The target is a tail fiber assembly protein from Wohlfahrtiimonas.

Target sequence: MIIYVNKADMRSYSYTPDVVWETIAVEVPNGFVGGAKTYDLSTNTWVDDPAIPLPTKEELKAYEKEQMLHDLQVKHHELQTTMNMHLLLDEQIEAAEIARQLKSVKLQIKTLQYENPYEVSYGFY

Starting antibody Fv, numbered sequentially along each chain: VH: QVQLQQSGAELVRPGASVTLSCKASGYTFTKGYMHWVKQTPVHGLEWIGTIDPKNDRTAYNQKFKGKAILTAGKSSSTAYMELRSLTSEDSAVYYCTGGKYRFDYWGQGTLVTVSA VL: DVVMTQTPLSLPVSLGDQASISCRSSQSLVPKEGLELLHWYLQKPGQSPNLLIYKISSRRSGVPDRFSGSGSGTDFTLKISRVEAEDLGVYFCSQSSFYPFTFGGGTKLEIK

Predicted starting complex, target first:
């Protein structure tokens, strides 16, 4: 069957020629399913194009650190809210327990940030 | 806190298409990937594909290429999955799930029922 | 595709028991330039799956230390040292070392 490949990216295609792209006609097997491939004009073949690569060890380490930091920041917010509620209700023993947990979480956040400050992110993933 | 809010249940006819949405909050949408996972009693959990909202790059399970199309709206922090040419085999619960190299956060699921 | 095989399919326990769930991959999860990305998820009744253990043995924040993961290559294990009622549900292993990402068939942890 014939498909019409977008010349701008050599990846997108249509089953019909009536698209707004500039196209090149390419013959493919019936039932062809594209995606994650680029058409190589120099060889007239489809080349696998890994659109999202698998991680390096460095990328995984950075991702894990950012997830840990985010989780600690969420925990910090939850603890602050809980402590403020106890203080409003004059529940001093309960507030003191939360304050100890807050100190621990604050220290963990600072430790992660100072161990590798160049990699600190304002978001998570 | 991270939340992935999925669109509501769909009852559709064979041969139609449907687009599911997944709105992300509590993190920077373009800093993570969005995955889609199908759940059925017969096949369990199946990874459909992944989109990187930063650059719209994708990775698909070959089984779902042509069936599923993943897109993302950066300004709305919303991921989309279009399911085409629906059959009874497409009846399932579909999850969006956020993370780069594992599935850290899950939406509540969207039930799709394909019925004549 | 990497096939993930879990055993047992169903694991009846009493509260306080130790539980052990096996996950086996059809090929080694050690890619030449990657990592063994083997993860464990729990789906409680009526809920979405939730990440418990990542990268074989690392617990996600907030996951109790009674959960432990171990293994390498093709053989992986999740252990629960003292089962609590909140641990009941279906456990899935998953690999993200190779495309396509794949899941085990699940192990239902249930009360005897």
């Amino acid at each position: 069957m014939i498909i019409y490949v977008n010349k701008a990216d050599m990846r997108s295609y249509s089953y019909t020629p009536d698209v707004v792209w500039e196209t090149i006609a390419v013959e493919v097997p019936n039932g062809f399913v594209g995606g994650a491939k680029t058409y190589d004009l120099s060889t007239n073949t489809w080349v696998d194009d890994p659109a999202i690569p698998l991680p390096t060890k460095e990328e995984l380490k950075a991702y894990e650190k950012e997830q840990m930091l985010h989780d600690l920041q969420v925990k910090h917010h939850e603890l602050q809210t809980t402590m403020n509620m106890h203080l409003l209700l004059d529940e001093q023993i309960e507030a003191a327990e939360i304050a100890r947990q807050l100190k621990s979480v604050k220290l963990q956040i600072k430790t992660l940030q100072y161990e590798n400050p160049y990699e600190v992110s304002y978001g998570f993933y | 806190q991270v939340q992935l809010q999925q669109s509501g249940a769909e009852l559709v006819r064979p041969g139609a298409s449907v687009t599911l949405s997944c709105k992300a909050s509590g993190y920077t949408f373009t800093k993570g990937y969005m995955h889609w996972v199908k759940q059925t009693p017969v096949h369990g959990l199946e990874w459909i594909g992944t989109i990187d909202p930063k650059n719209d790059r994708t990775a698909y399970n070959q089984k779902f290429k042509g069936k599923a199309i993943l897109t993302a709206g950066k300004s709305s922090s919303t991921a989309y999955m279009e399911l085409r040419s629906l059959t009874s085999e497409d009846s399932a619960v579909y999850y969006c799930t956020g993370g780069k190299y594992r599935f850290d956060y899950w939406g509540q699921g969207t039930l799709v029922t394909v019925s004549a | 595709d990497v096939v993930m095989t879990q055993t047992p399919l169903s694991l009846p326990v009493s509260l306080g028991d130790q539980a052990s769930i096996s996950c086996r991959s059809s090929q080694s999860l050690v890619p030449k330039e990657g990592l063994e990305l083997l993860h464990w998820y729990l789906q409680k009744p009526g809920q979405s799956p939730n990440l418990l253990i990542y990268k074989i043995s690392s617990r996600r924040s907030g996951v109790p230390d009674r959960f432990s993961g171990s293994g390498s290559g093709t053989d992986f294990t999740l252990k629960i040292s003292r089962v609590e009622a909140e641990d009941l549900g279906v456990y899935f292993c998953s690999q993200s070392s190779f495309y396509p990402f794949t899941f085990g068939g699940g192990t239902k942890l249930e009360i005897k």

Every structure and effect here is a computed prediction, with nothing measured in a lab.

Is the light Leu35Phe mutant predicted to bind more strongly than the starting design, our first reference? The original leucine, in CDR-L1, rests against target Lys57 and Leu60.

Result: No, it is predicted to bind about as well. Phenylalanine meets the same helix residues, so the larger ring seems to add nothing useful. The reference keeps its leucine.

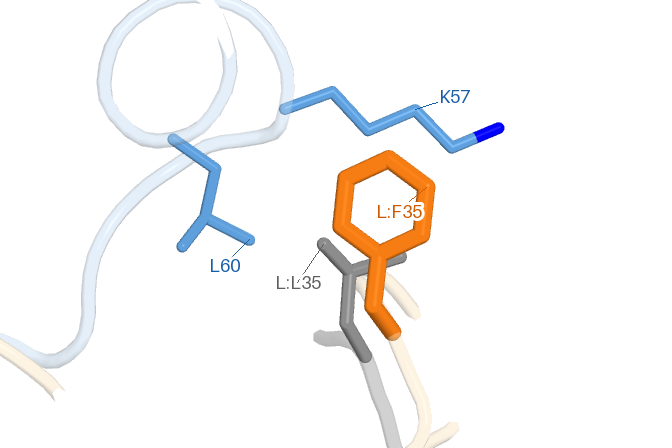
Light Leu35Phe, with the old side chain in gray, the new one in orange, and target Lys57 and Leu60 in blue. The close-ups each come from a single predicted structure, whose polar contacts are dashed; a bond that most other predictions lack is treated as absent in the text.

Where does heavy Lys100Arg + Phe103Leu belong: stronger binder, weaker binder, or no change? Both positions are in CDR-H3. Heavy Lys100 lies against target Tyr63 and hydrogen-bonds to it through the backbone, while heavy Phe103 has no consistent contact with the target.

Result: No predicted change, and neither mutation is kept. Arginine still meets target Tyr63, but without the backbone bond. Elsewhere, heavy Thr58 and Tyr101 gain hydrogen bonds to target Ile52 and Glu64 respectively, while other contacts drop away, including the bond from heavy Tyr105 to target Gln67. The gains and losses may cancel.

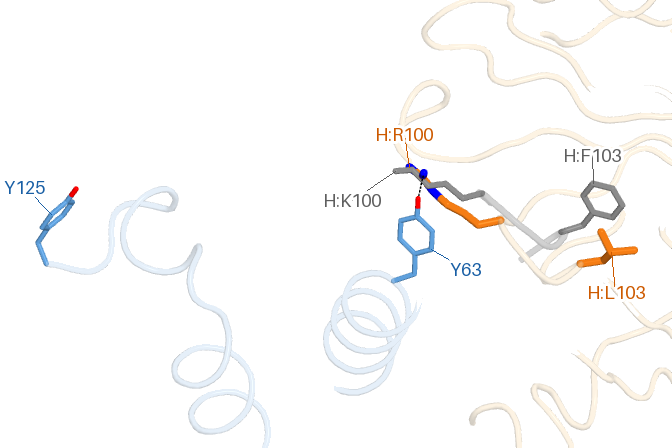
Heavy Lys100Arg + Phe103Leu, with target Tyr63 and Tyr125.

Is heavy Lys31Asp better, worse, or a tie? This mutation reverses the charge of a CDR-H1 residue that leans on target Tyr125.

Result: A predicted tie, so the lysine stays. Aspartate makes no lasting contact with the target, which suggests that neither the original contact nor the positive charge contributes much.

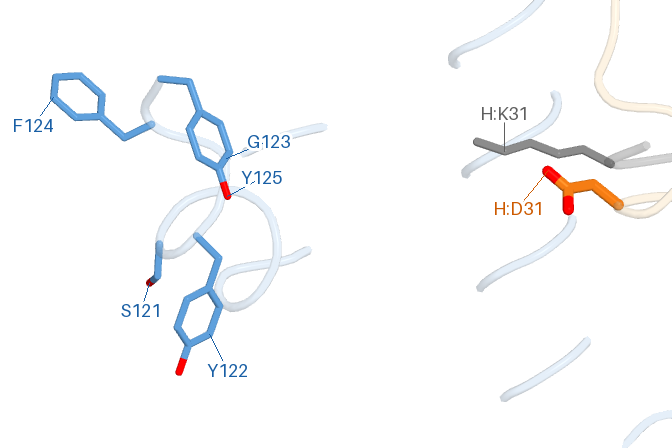
Heavy Lys31Asp, with the target stretch from Ser121 to Tyr125.

Does heavy Gly32Ser make a stronger binder? This CDR-H1 glycine has no regular partner on the target.

Result: No, predicted binding is about the same, and the reference stands. Serine only grazes target Tyr63, probably because it is too small to cover much of the ring.

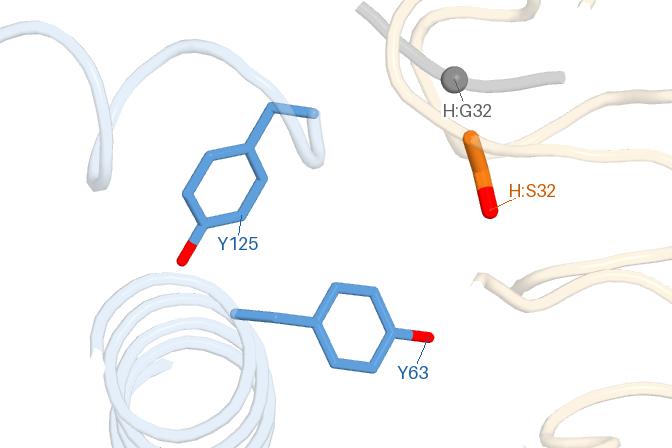
Heavy Gly32Ser, with target Tyr63 and Tyr125.

Does heavy Gly99Ala + Asp104Pro strengthen binding, weaken it, or leave it unchanged? In CDR-H3, heavy Gly99 just brushes target Tyr63, while heavy Asp104 hydrogen-bonds to that tyrosine and sits against target Gln67.

Result: A weaker predicted binder, and the pair is dropped. The mutant has no reliable placement on the target, so its contacts cannot be read. Proline removes a hydrogen-bonding side chain and both mutations restrict the backbone, so either could disturb the loop.

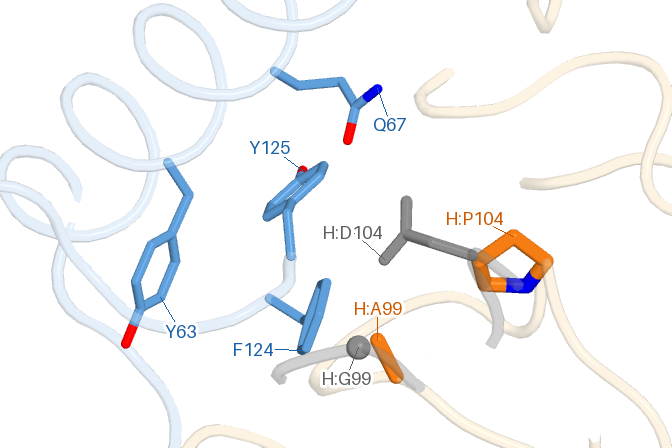
Heavy Gly99Ala + Asp104Pro, with target Tyr63, Gln67, Phe124 and Tyr125.

Better, worse, or tie: which describes heavy Asp104Ser + light Ser61Asp? Heavy Asp104 contacts target Tyr63 and Gln67, and light Ser61, in CDR-L2, touches target Asp71.

Result: Worse in the prediction, so neither is carried forward. The bound arrangement is uncertain. The short serine may miss the bond to target Tyr63, and the new aspartate may repel target Asp71, but this mutant cannot separate the two effects.

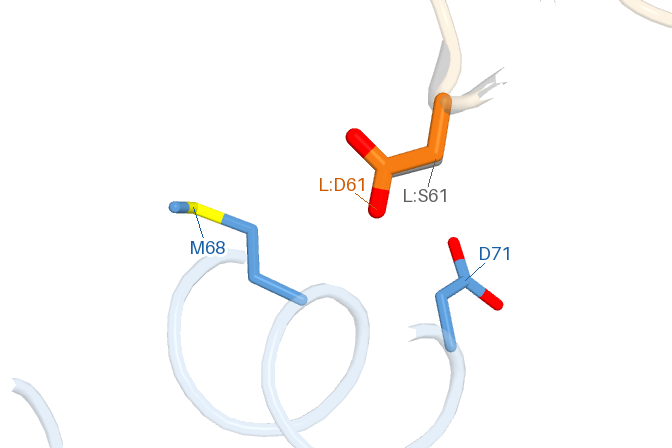
Light Ser61Asp, with the mutant laid onto the reference's pose beside target Met68 and Asp71.

Is heavy Lys31Tyr + Tyr101Asn a stronger binder? Heavy Lys31 touches target Tyr125, and heavy Tyr101, in CDR-H3, nestles among target Pro55, Leu60 and Tyr63.

Result: No, it is predicted to bind more weakly and is set aside. No dependable pose emerges. A small, polar asparagine would cover that largely hydrophobic patch poorly, making it the likelier cause, especially as heavy position 31 has already tolerated aspartate. A bulky tyrosine at 31 could still share the blame.

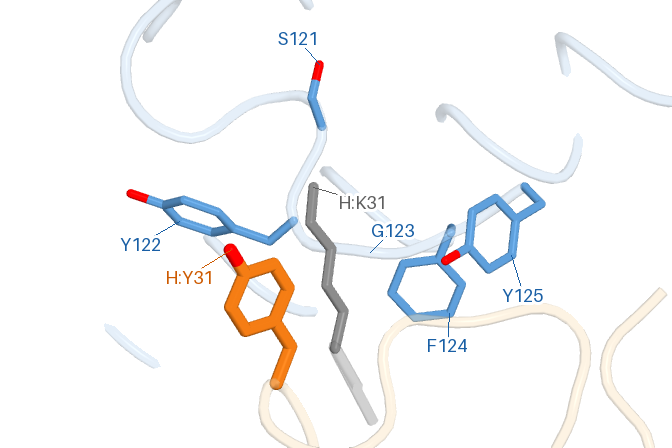
Heavy Lys31Tyr, with target residues Ser121 through Tyr125.

Which bin fits heavy Tyr27Val + light Leu35Gln: stronger, weaker, or no change? Heavy Tyr27, in CDR-H1, has no persistent target contact, while light Leu35 lies on target Lys57 and Leu60.

Result: No change in predicted binding, and the reference stays. Valine finds no regular partner, glutamine keeps the leucine's neighbors, and heavy Thr58 gains a backbone-to-backbone hydrogen bond with target Ile52. With leucine, phenylalanine and glutamine all accommodated, light position 35 appears not to need a strictly hydrophobic side chain.

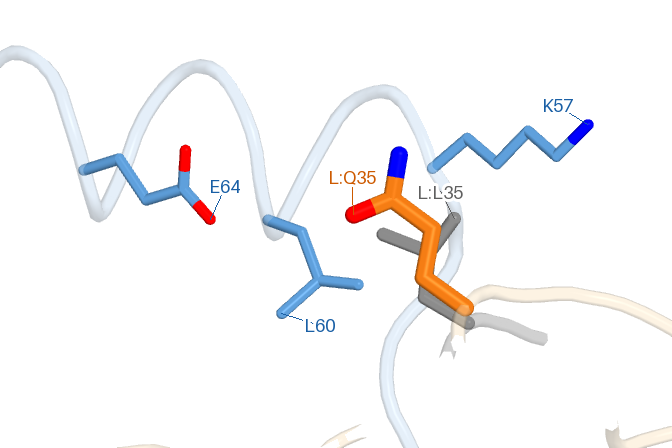
Light Leu35Gln, with the old binder laid onto the new pose beside target Lys57, Leu60 and Glu64.

Does light Ser61Leu come out better, worse, or tied? The small CDR-L2 serine sits against target Asp71.

Result: Better in the prediction, and this mutant becomes the reference. Leucine keeps the contact with target Asp71 and also reaches target Leu72. The likely benefit is hydrophobic contact between the two leucines, which neither serine nor the earlier aspartate is suited to provide.

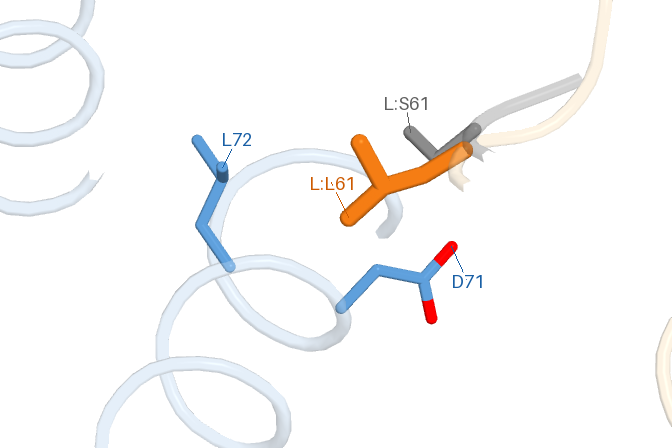
Light Ser61Leu, with target Asp71 and Leu72.

Does adding heavy Asp104Met give a stronger binder? In the updated reference, this aspartate hydrogen-bonds to target Tyr63.

Result: No, it is predicted to be a far weaker binder and is discarded. The antibody cannot be placed on the target with confidence. Methionine is a poor hydrogen-bond partner, so it plausibly gives up a polar anchor without supplying a replacement.

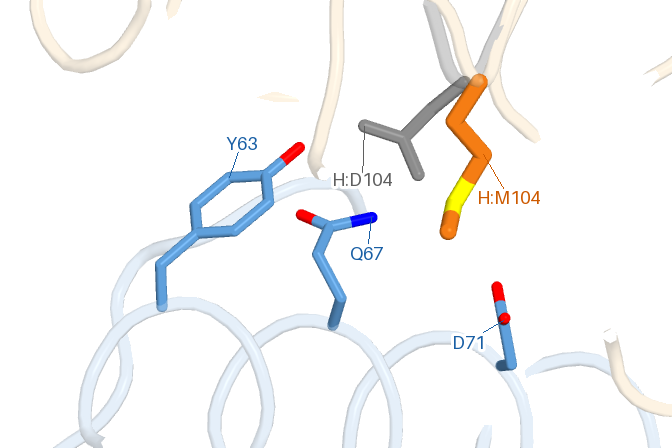
Heavy Asp104Met, with the mutant laid onto the reference's pose beside target Tyr63, Gln67 and Asp71.

How does heavy Asp104Tyr sort: stronger binder, weaker binder, or no change? It replaces the same CDR-H3 aspartate, the one bonded to target Tyr63.

Result: A stronger predicted binder, and the mutation joins light Ser61Leu in the reference. Tyrosine lies along target Gln67 and Asp71 and hydrogen-bonds to the latter. The pose shifts too, forming salt bridges from heavy Lys65 to target Asp48 and from heavy Arg102 to target Glu64, and losing one from light Arg60 to target Asp71.

The aspartate's bond therefore looks replaceable. Tyrosine may succeed because it combines a broad ring with a far-reaching hydroxyl, which methionine, serine and proline do not. Some of the gain may also come from the rearranged salt bridges.

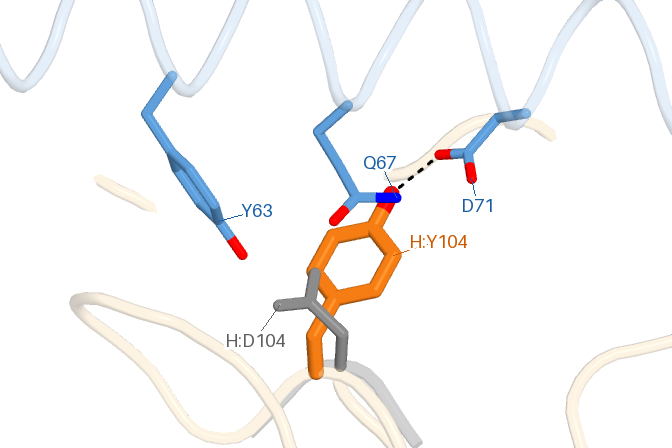
Heavy Asp104Tyr, with target Tyr63, Gln67 and Asp71.

Should heavy Gly32Leu + light Pro31Thr be tagged better, worse, or tie? Neither the CDR-H1 glycine nor the CDR-L1 proline consistently touches the target.

Result: Predicted to be better, and both mutations enter the reference. Leucine settles against target Tyr63, while threonine has no stable target contact. Heavy Tyr105 gains a hydrogen bond to target His70, and light Glu33 ends up near target Glu58, a potentially repulsive pairing.

Leucine can cover more of the target's aromatic ring than glycine or the serine tried earlier, which makes an appealing explanation. The mutations arrive together, however, and removing a proline could help by reshaping CDR-L1, so neither can take sole credit.

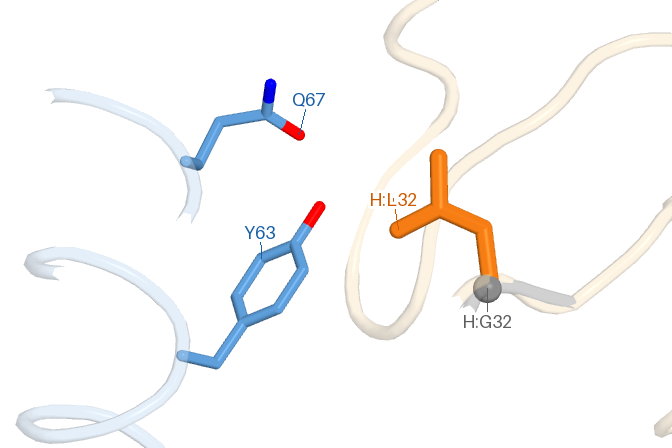
Heavy Gly32Leu, with the old binder laid onto the new pose beside target Tyr63 and Gln67.

Is the light Phe98Leu mutant a stronger binder? This CDR-L3 phenylalanine makes only glancing contact with target Leu54.

Result: No, it is expected to bind about as well, and phenylalanine is retained. Leucine's contact is just as faint, suggesting that the ring does little at the interface.

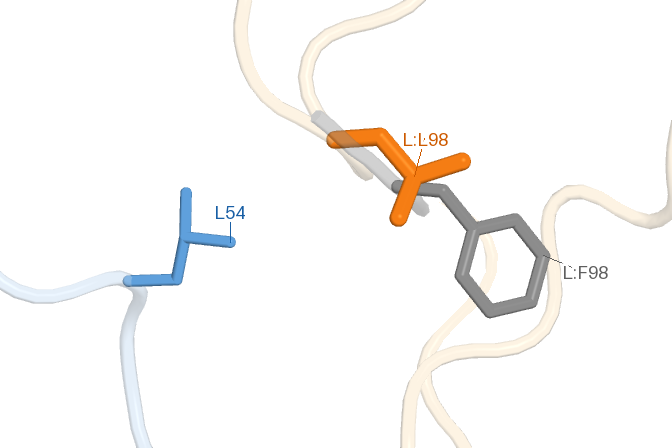
Light Phe98Leu, with target Leu54.

Stronger, weaker, or unchanged: where does light Ser97Leu fall? The serine, also in CDR-L3, only skims target Leu54.

Result: Weaker in the prediction, so the serine stays. Leucine still hardly reaches target Leu54. Light Leu37 gains contact with target Leu60, while light Glu33 is no longer close to target Thr56 or Glu58. These contacts do not clearly explain the loss, though the larger side chain might crowd the antibody's own loops.

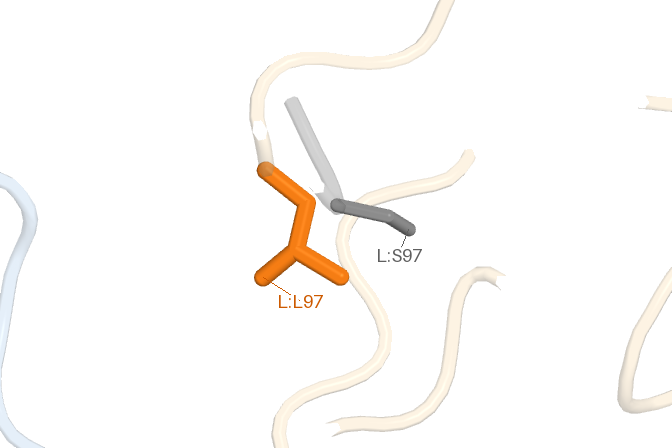
Light Ser97Leu, with no target residue close enough to be drawn.

Is light Phe98Met better, worse, or a tie? The ring being replaced sits at the fringe of target Leu54.

Result: A predicted tie, leaving the reference unchanged. Methionine also just brushes target Leu54, which fits a position that accepts various hydrophobic side chains. The like charges of light Glu33 and target Glu58 separate, with no evident net benefit.

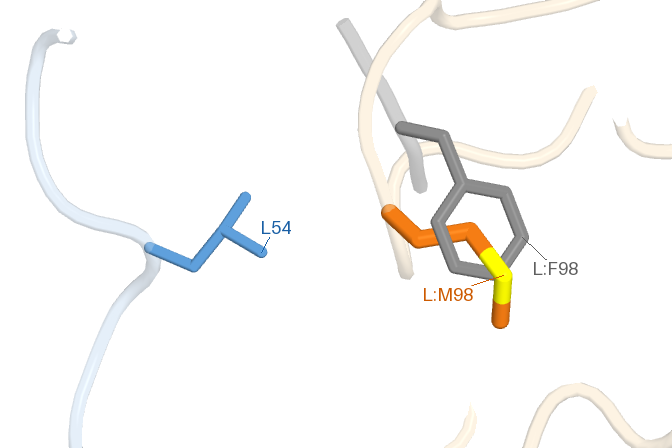
Light Phe98Met, with target Leu54.

The best design overall carries heavy Gly32Leu + Asp104Tyr and light Pro31Thr + Ser61Leu. It is predicted to be a far better binder than the starting antibody, although confidence in its modelled interface is only moderate.

Final sequence: VH: QVQLQQSGAELVRPGASVTLSCKASGYTFTKLYMHWVKQTPVHGLEWIGTIDPKNDRTAYNQKFKGKAILTAGKSSSTAYMELRSLTSEDSAVYYCTGGKYRFYYWGQGTLVTVSA VL: DVVMTQTPLSLPVSLGDQASISCRSSQSLVTKEGLELLHWYLQKPGQSPNLLIYKISSRRLGVPDRFSGSGSGTDFTLKISRVEAEDLGVYFCSQSSFYPFTFGGGTKLEIK

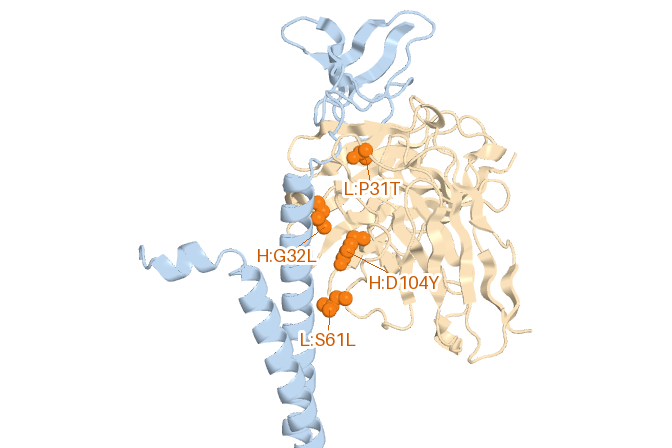
The whole final complex, with the target in pale blue, the binder in pale orange, and side chains that differ from the start as orange spheres.

So what does this target want from a binder? The predictions favor aromatic and hydrophobic side chains along its helix, supported by polar partners. Heavy Tyr101 covers target Pro55, Leu60 and Tyr63, with heavy Lys100 and Leu32 also gathered around that tyrosine. Farther along, a ring with a hydrogen-bond donor at heavy 104 suits target Gln67 and Asp71, heavy Tyr105 bonds to target Gln67 and His70, and a leucine at light 61 reaches target Leu72.

The favored design also meets target Glu64 with positive charges from heavy Arg102 and light Lys55. On the loop before the helix, it places heavy Tyr33 against target Ile52, and light Tyr99 and Phe101 against target Leu54. These binder positions were never mutated, so their importance is inferred from the structure alone.

The predictions tolerate some variety at heavy 31 and light 35 and 98, without rewarding it. They disfavor leucine at light 97 and, most sharply, methionine at heavy 104. Less certainly, because the evidence comes from paired mutations, they also argue against stiffening CDR-H3, shrinking heavy 104 to serine, giving up the ring at heavy 101, or placing a negative charge at light 61 beside target Asp71.